Side-chain replacements in an antibody Fv against a Bacteroidales DUF4286 family protein

A helical histidine, able both to pack with its ring and to form hydrogen bonds, is the most distinctive residue of this site on a DUF4286 family protein from Bacteroidales. All structures and outcomes below were predicted by computation, and none was tested experimentally.

Target sequence: MSNFVTVMIIYNTTFHVSDEVERMFLDYIRLQYVPMATADGIMNNPILTRVMGSAHDGGMSYALQMQAESVKELQKWCLGTGKTLSARISTHFGNSVVGFTTMMDVIDIK

Starting Fv: VH: EVQLVQSGAEVKKPGASVKVSCKASGYTFTSFIMYWVRQAPGQGLEWIGEIVPFNGRTNFNEKFKSRATLTVDTSTSTAYLELSSLRSEDTAVYYCARPPNLEYWGQGTLVTVSS VL: DIQMTQSPSSLSASVGDRVTITCKASQNIDLFFAWFQQKPGKAPKGLIRSAKTLESGVPSRFSGSGSGTDFTLTISSLQPEDFATYYCQQSKDLPFTFGQGTKVEIK

Modelled complex:
């Protein structure tokens, strides 16, 4: 019997969103992106936030955070579903939406 | 409720062009991609291409890329498929569709190409 | 292009029967997979998205399973309104492609 360490990973994508597509981007994230991103149960607990003070160059930044409990499954998700969803953002919005992803280990501070 | 209402049937000769319209209602037209799909009589479904209404970006099945044009008119919430250099094998019902979700297909437009 | 192959091409069944339709992709498509229903003279209607999520208003007798390359649509107890042609579709890579269809007929 092997011992497993359960991890919690926050998968954060920060999007810079041009003002002209802001409403459309928010609709797309809510109705299309998030339902697909979480469909297989690997990514959970989505939270979308507006980054306060991020207005510049006619746009605003938004952060979408999701949680994963397995590094191995997250890596599979990134190579499959995540890669496809990233490509769809580019297809749908072009340069009006540009994203950057950060993966973070949750550190217990209790 | 989401509705996609397409233009009426067309009869065309080989070499002509056809332009099919798809008027959308019941949702924010510019927030969703529009697909175009066709179905020859007695045959399966074939994806033609897609258009993003707010910026006009398109992607095509390579089979149609040289002959198909997808456009939108956001002021009327209407998408258009134009197919040029028609051949008899282009005889089909042409559908617009908004993925995903239920009942997001137009009623179809029959295009008949015959000499 | 990703080929989608359905089995069987057609089947005959009675009301109340359990019906199973399979679809195989020529390469991995993760969960970028959907099932559609089409009745004669009508536009297709979405049944299942993301391989296993029922579209709104679709009866619970419909279910989908699978991921990667092998996908299954199951109708647990066939009803008179379920006699139709069923199509699978992949939406991972362009061009998006459909299976050839499975016609479910009354016996």
């Amino acid at each position: 019997m092997s011992n497993f360490v359960t991890v919690m990973i926050i998968y954060n994508t920060t999007f810079h969103v041009s003002d002209e597509v802001e409403r459309m981007f928010l609709d797309y994230i809510r109705l299309q992106y998030v339902p697909m991103a979480t469909a297989d149960g690997i990514m959970n607990n989505p939270i979308l936030t507006r980054v306060m003070g991020s207005a510049h160059d006619g746009g605003m930044s938004y952060a979408l955070q999701m949680q994963a409990e397995s590094v191995k499954e997250l890596q599979k998700w990134c190579l499959g579903t995540g890669k496809t969803l990233s490509a769809r953002i580019s297809t749908h919005f072009g340069n009006s939406v540009v994203g950057f992803t950060t993966m973070m280990d949750v550190i217990d501070i209790k | 409720e989401v509705q996609l209402v397409q233009s009426g049937a067309e009869v065309k000769k080989p070499g002509a062009s056809v332009k099919v319209s798809c008027k959308a209602s019941g949702y924010t037209f510019t927030s969703f991609i529009m697909y175009w799909v066709r179905q020859a009589p007695g045959q399966g479904l074939e994806w033609i291409g897609e258009i993003v209404p707010f910026n006009g970006r398109t992607n095509f099945n390579e089979k149609f890329k040289s002959r198909a044009t997808l456009t939108v008119d956001t002021s009327t919430s209407t998408a258009y498929l134009e197919l040029s250099s028609l051949r008899s094998e282009d005889t089909a019902v042409y559908y617009c569709a908004r993925p995903p979700n239920l009942e997001y297909w137009g009623q179809g437009t029959l295009v008949t190409v015959s000499s | 292009d990703i080929q989608m192959t359905q089995s069987p091409s057609s089947l005959s069944a009675s009301v109340g029967d359990r019906v199973t339709i399979t679809c195989k992709a020529s390469q991995n498509i993760d969960l970028f997979f959907a099932w559609f229903q089409q009745k004669p003279g009508k536009a297709p209607k979405g049944l299942i998205r993301s391989a296993k999520t029922l579209e709104s208003g679709v009866p619970s007798r419909f279910s989908g399973s699978g991921s990667g390359t092998d996908f299954t649509l199951t109708i647990s107890s066939l009803q008179p309104e379920d006699f139709a042609t069923y199509y699978c579709q992949q939406s991972k890579d362009l061009p998006f492609t459909f299976g050839q269809g499975t016609k479910v007929e009354i016996k």

H: and L: mark the binder's heavy and light chains, and target residues have no prefix. Numbering is sequential along each chain, without an antibody scheme.

Trial 1. H:Pro100His/L:Phe32Ser was predicted to bind far worse than the starting design. H:Pro100 had rested against Gln32, and the L:Phe32 ring against Thr81, Thr84 and Arg88. The variant could not be placed reliably. Serine probably left much of the ring's space empty, although the histidine may also have fitted poorly.

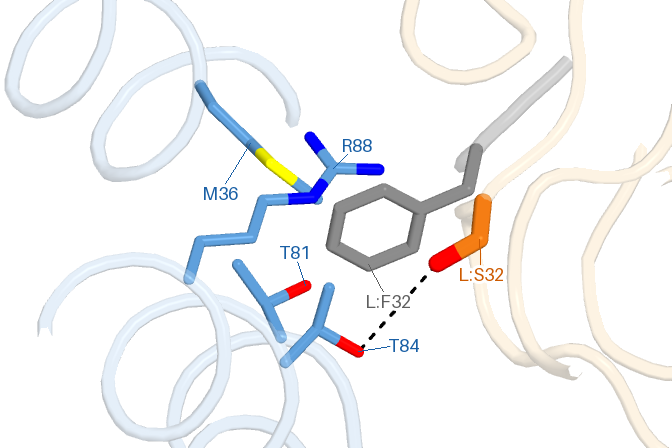
L:Phe32Ser near Met36, Thr81, Thr84 and Arg88, with the old side chain in gray, the new one in orange and target residues in blue. Dashes in these pictures mark polar contacts in a single prediction; the discussion ignores those that don't recur across predictions.

Trial 2. H:Asn55Asp/H:Pro100Gly left predicted binding essentially unchanged and was not kept. Aspartate, lacking asparagine's side-chain donor, lost the hydrogen bond to the His92 backbone, while glycine only grazed Leu31 and Gln32. New hydrogen bonds from H:Arg57 and H:Asn101 to the backbones of His92 and Leu31, respectively, may have compensated.

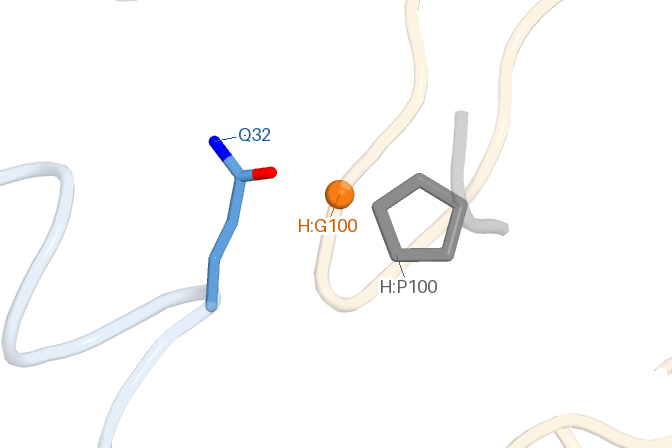
H:Pro100Gly beside the target's Gln32.

Trial 3. H:Phe54Val/L:Ser50Asn far outperformed the starting design in silico and became the running best. Valine kept the ring's contact with Val21, while H:Ile33 and H:Val52 took over Met24. L:Asn50 lay against Met36, whereas serine had only brushed Ala39. The smaller valine may have let its neighbors settle closer, but neither replacement was tested alone.

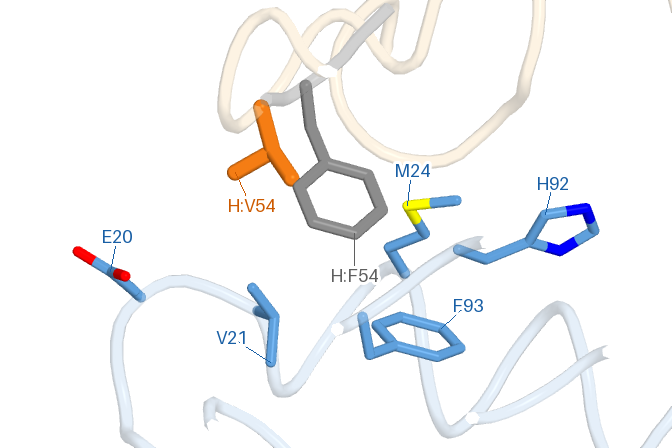
H:Phe54Val among Glu20, Val21, Met24, His92 and Phe93.

Trial 4. With H:Thr30Val/L:Phe96Leu, predicted binding was reduced, so the running best stood. Threonine and valine alike scarcely reached Met24. Leucine lost the ring's contact with Arg88, and the L:Lys92 backbone lost its hydrogen bond to that arginine. Aromatic rings pair well with arginine, so this seemed the likelier cost, even though L:Phe32 picked up Arg88.

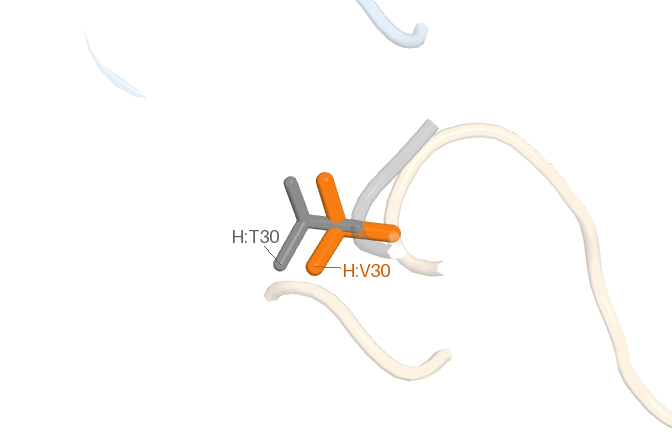
H:Thr30Val, with no target residue near enough to be drawn.

Trial 5. H:Asn59Ser/L:Asp30Leu was predicted to boost binding and was carried forward. Leucine added Thr81 to aspartate's contact with Gly80, plausibly suiting this uncharged patch better. H:Ser59 remained as marginal to Thr91 as asparagine had been. Nearby, however, H:Glu50 gained a hydrogen bond to His92, H:Val52 met the same residue, and H:Arg57 reached Phe93.

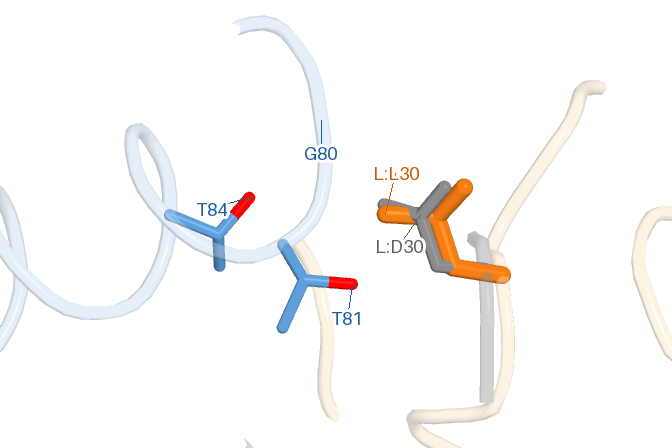
L:Asp30Leu alongside Gly80, Thr81 and Thr84.

Trial 6. Predicted binding improved with L:Leu31Ile/L:Leu94Tyr, which became the running best. Isoleucine kept Ala39 and exchanged Asp40 for Met36, a more natural partner for a hydrocarbon side chain. Tyrosine lay against Arg88 and Thr91, where L:Leu94 had made no lasting contact. Either replacement could have supplied the gain.

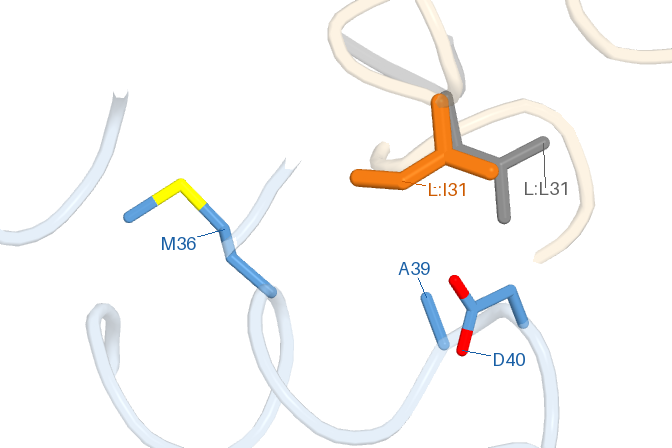
L:Leu31Ile next to Met36, Ala39 and Asp40.

Trial 7. L:Leu30Met/L:Ile31Ala roughly matched the running best in silico and was set aside. Methionine touched Gly80 as leucine had, while alanine gave up most of the packing against Met36 and Ala39. That packing was perhaps dispensable, unless methionine offset its loss.

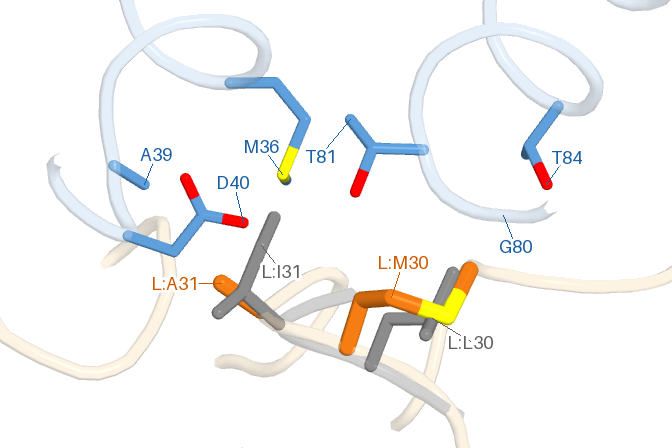
L:Leu30Met/L:Ile31Ala with Met36, Ala39, Asp40, Gly80, Thr81 and Thr84.

Trial 8. H:Ser31Asn/L:Phe96Val underperformed the running best in silico. Asparagine preserved serine's hydrogen bond to Asp27 and added contacts with Arg23 and Met24, although H:Val54 lost the contact it had by then made with Met24. L:Val96 had no steady hold on Arg88, again suggesting that the ring mattered there.

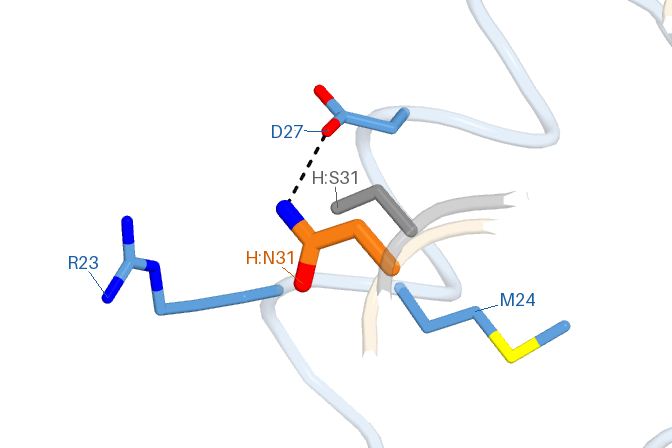
H:Ser31Asn facing Arg23, Met24 and Asp27.

Trial 9. H:Phe32Asn/H:Arg57Tyr was predicted to diminish binding sharply. Asparagine abandoned the ring's hydrophobic contact with Leu31. Tyrosine leaned on His92 and Phe93 but lacked arginine's hydrogen bond to the Thr91 backbone. These losses apparently outweighed a new hydrogen bond between L:Tyr94 and His92.

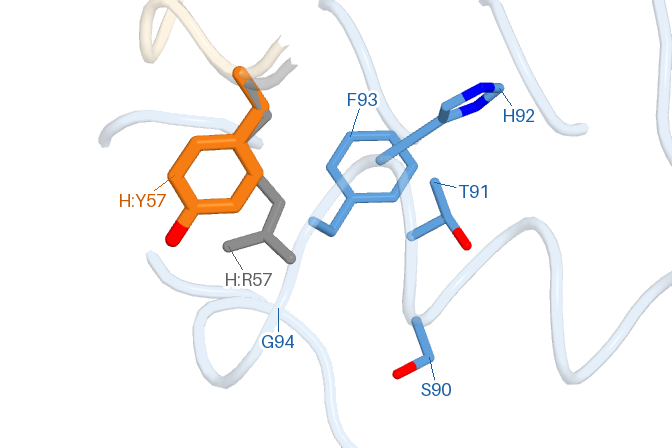
H:Arg57Tyr beside the target stretch from Ser90 to Gly94.

Trial 10. For L:Phe32Val/L:Tyr94Arg, predicted binding was greatly reduced. L:Phe32 had spanned Met36, Thr81, Thr84 and Leu85, of which valine reached only Met36. Arginine lost tyrosine's packing and may have been repelled by Arg88. Heavy-chain contacts with Val21 and His92 also disappeared, suggesting a wider shift.

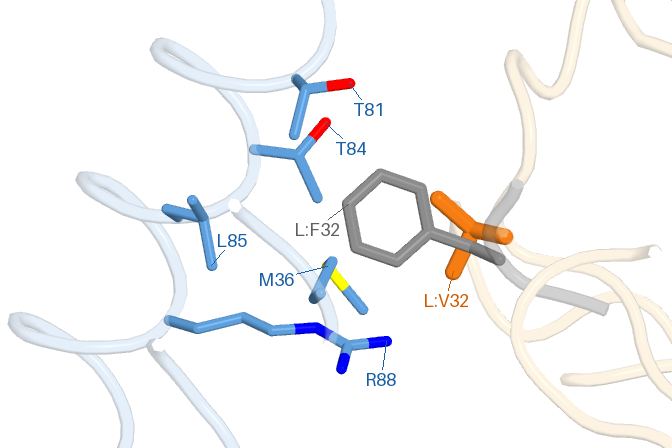
L:Phe32Val amid Met36, Thr81, Thr84, Leu85 and Arg88.

Trial 11. H:Arg57Val/L:Asn50Ser was predicted to bind much worse than the running best. Valine, short and without a side-chain donor, lost both the bond to the Thr91 backbone and the contact with Phe93. Serine only skimmed Met36, which also slipped away from L:Ile31. Both losses probably contributed.

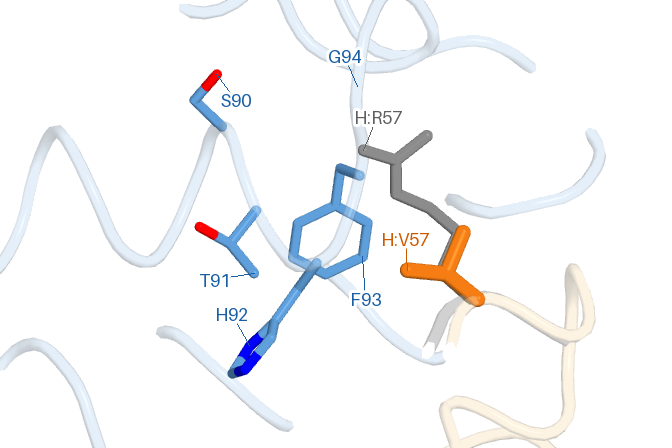
H:Arg57Val near Ser90, Thr91, His92, Phe93 and Gly94.

Trial 12. With H:Asn55Leu/H:Asn101Val, predicted binding was about unchanged, and the pair was not retained. Leucine traded the hydrogen bond to the His92 backbone for packing against Val21 and Phe93. Valine reached Leu31, where asparagine had had no stable partner. Nonpolar contact seemed able to stand in for the polar bond.

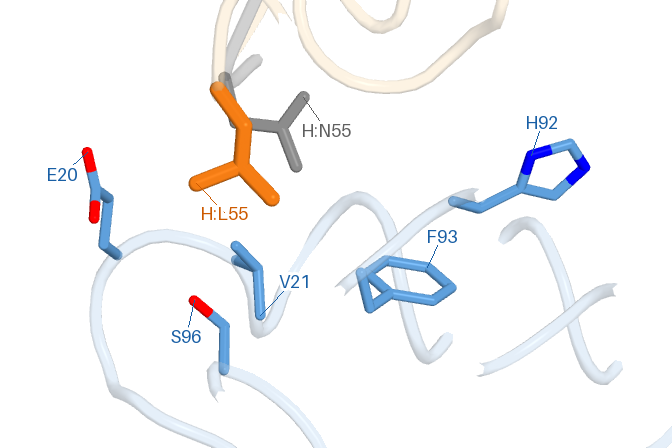
H:Asn55Leu with Glu20, Val21, His92, Phe93 and Ser96.

Trial 13. H:Glu50Arg/L:Asn50Ile underperformed by a wide margin in silico. Glutamate had hydrogen-bonded to His92, and asparagine had rested on Met36. No dependable binding geometry emerged, so the contacts could not settle the cause. A longer, oppositely charged side chain beside His92 was one plausible problem.

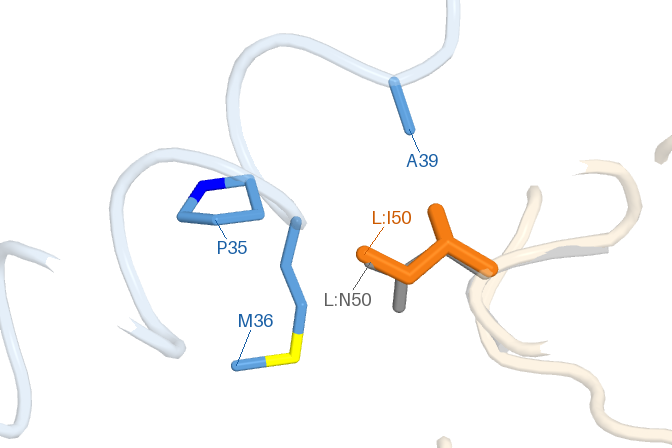
L:Asn50Ile laid onto the earlier design's pose, near Pro35, Met36 and Ala39.

Trial 14. H:Pro100Ile/L:Phe32Arg was predicted to diminish binding severely. Proline had contacted Gln32, and phenylalanine the patch around Met36 and Leu85, but the variant's placement was uncertain. Burying a charge in that patch would probably be costly, and removing proline may have loosened its loop.

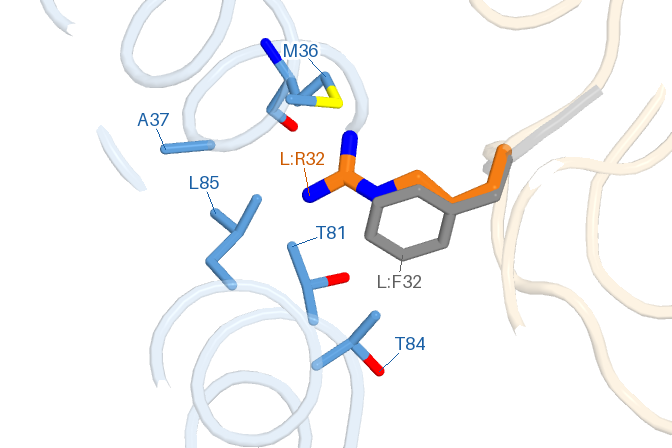
L:Phe32Arg superimposed on the earlier design's pose, with Met36, Ala37, Thr81, Thr84 and Leu85.

Trial 15. H:Val54Phe/L:Leu30Met was predicted to bind worse. Methionine again kept Gly80. The restored ring added Phe93 to valine's contacts with Val21 and Met24, yet H:Val52 lost Met24, H:Arg57 lost Phe93 and L:Tyr94 lost Arg88. Together with trial 3, this suggested that bulk here came at the expense of other contacts.

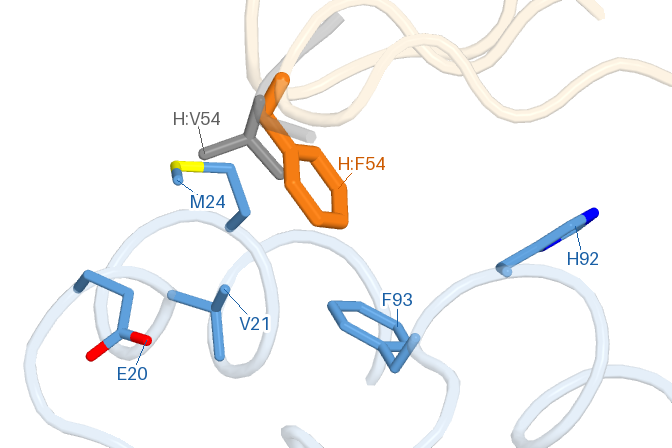
H:Val54Phe surrounded by Glu20, Val21, Met24, His92 and Phe93.

Trial 16. H:Ile33Asp/L:Phe32Gln greatly underperformed the running best in silico. Isoleucine had bridged Met24 and His92, while phenylalanine had covered Met36, Thr81, Thr84 and Leu85. The variant yielded no trustworthy complex, perhaps because both polar replacements would have had to shed water against largely nonpolar surfaces.

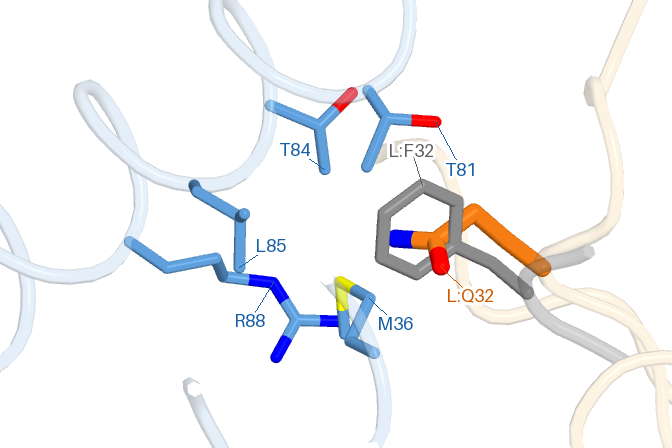
L:Phe32Gln near Met36, Thr81, Thr84, Leu85 and Arg88.

The overall best was the design from trial 6, which was predicted to bind far better than the start. It carried H:Phe54Val/H:Asn59Ser and L:Asp30Leu/L:Leu31Ile/L:Ser50Asn/L:Leu94Tyr.

Final Fv: VH: EVQLVQSGAEVKKPGASVKVSCKASGYTFTSFIMYWVRQAPGQGLEWIGEIVPVNGRTSFNEKFKSRATLTVDTSTSTAYLELSSLRSEDTAVYYCARPPNLEYWGQGTLVTVSS VL: DIQMTQSPSSLSASVGDRVTITCKASQNILIFFAWFQQKPGKAPKGLIRNAKTLESGVPSRFSGSGSGTDFTLTISSLQPEDFATYYCQQSKDYPFTFGQGTKVEIK

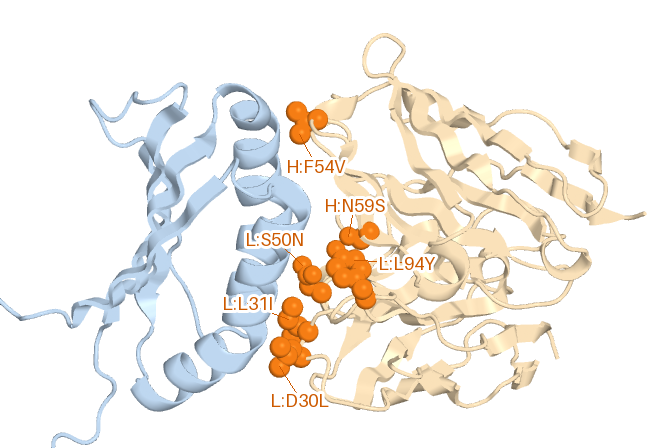
The whole final complex, with the target in pale blue, the binder in pale orange and side chains that differ from the start as orange spheres.

Because replacements always came in pairs, this target's preferences at single positions remained inferences. On the light chain, the predictions favored aromatic rings: L:Phe32 over Met36, Thr81, Thr84 and Leu85, and L:Tyr94 and L:Phe96 against Arg88, which also bonded to the backbones of L:Ser91 and L:Lys92. They preferred L:Asn50 to serine beside Met36, and a nonpolar residue such as L:Leu30 at Gly80.

On the heavy chain, they favored compact hydrophobic side chains (H:Ile33, H:Val52 and H:Val54) around Val21, Met24 and His92, with H:Phe32 on Leu31. Hydrogen bonds linked H:Ser31 to Asp27, H:Glu50 to His92 and H:Arg57 to the Thr91 backbone. H:Asn55 and L:Ile31 appeared more tolerant of change. The predictions argued against replacing either chain's Phe32, shrinking L:Phe96, enlarging H:Val54 to a ring, giving up H:Arg57, or putting arginine in place of H:Glu50 or L:Tyr94.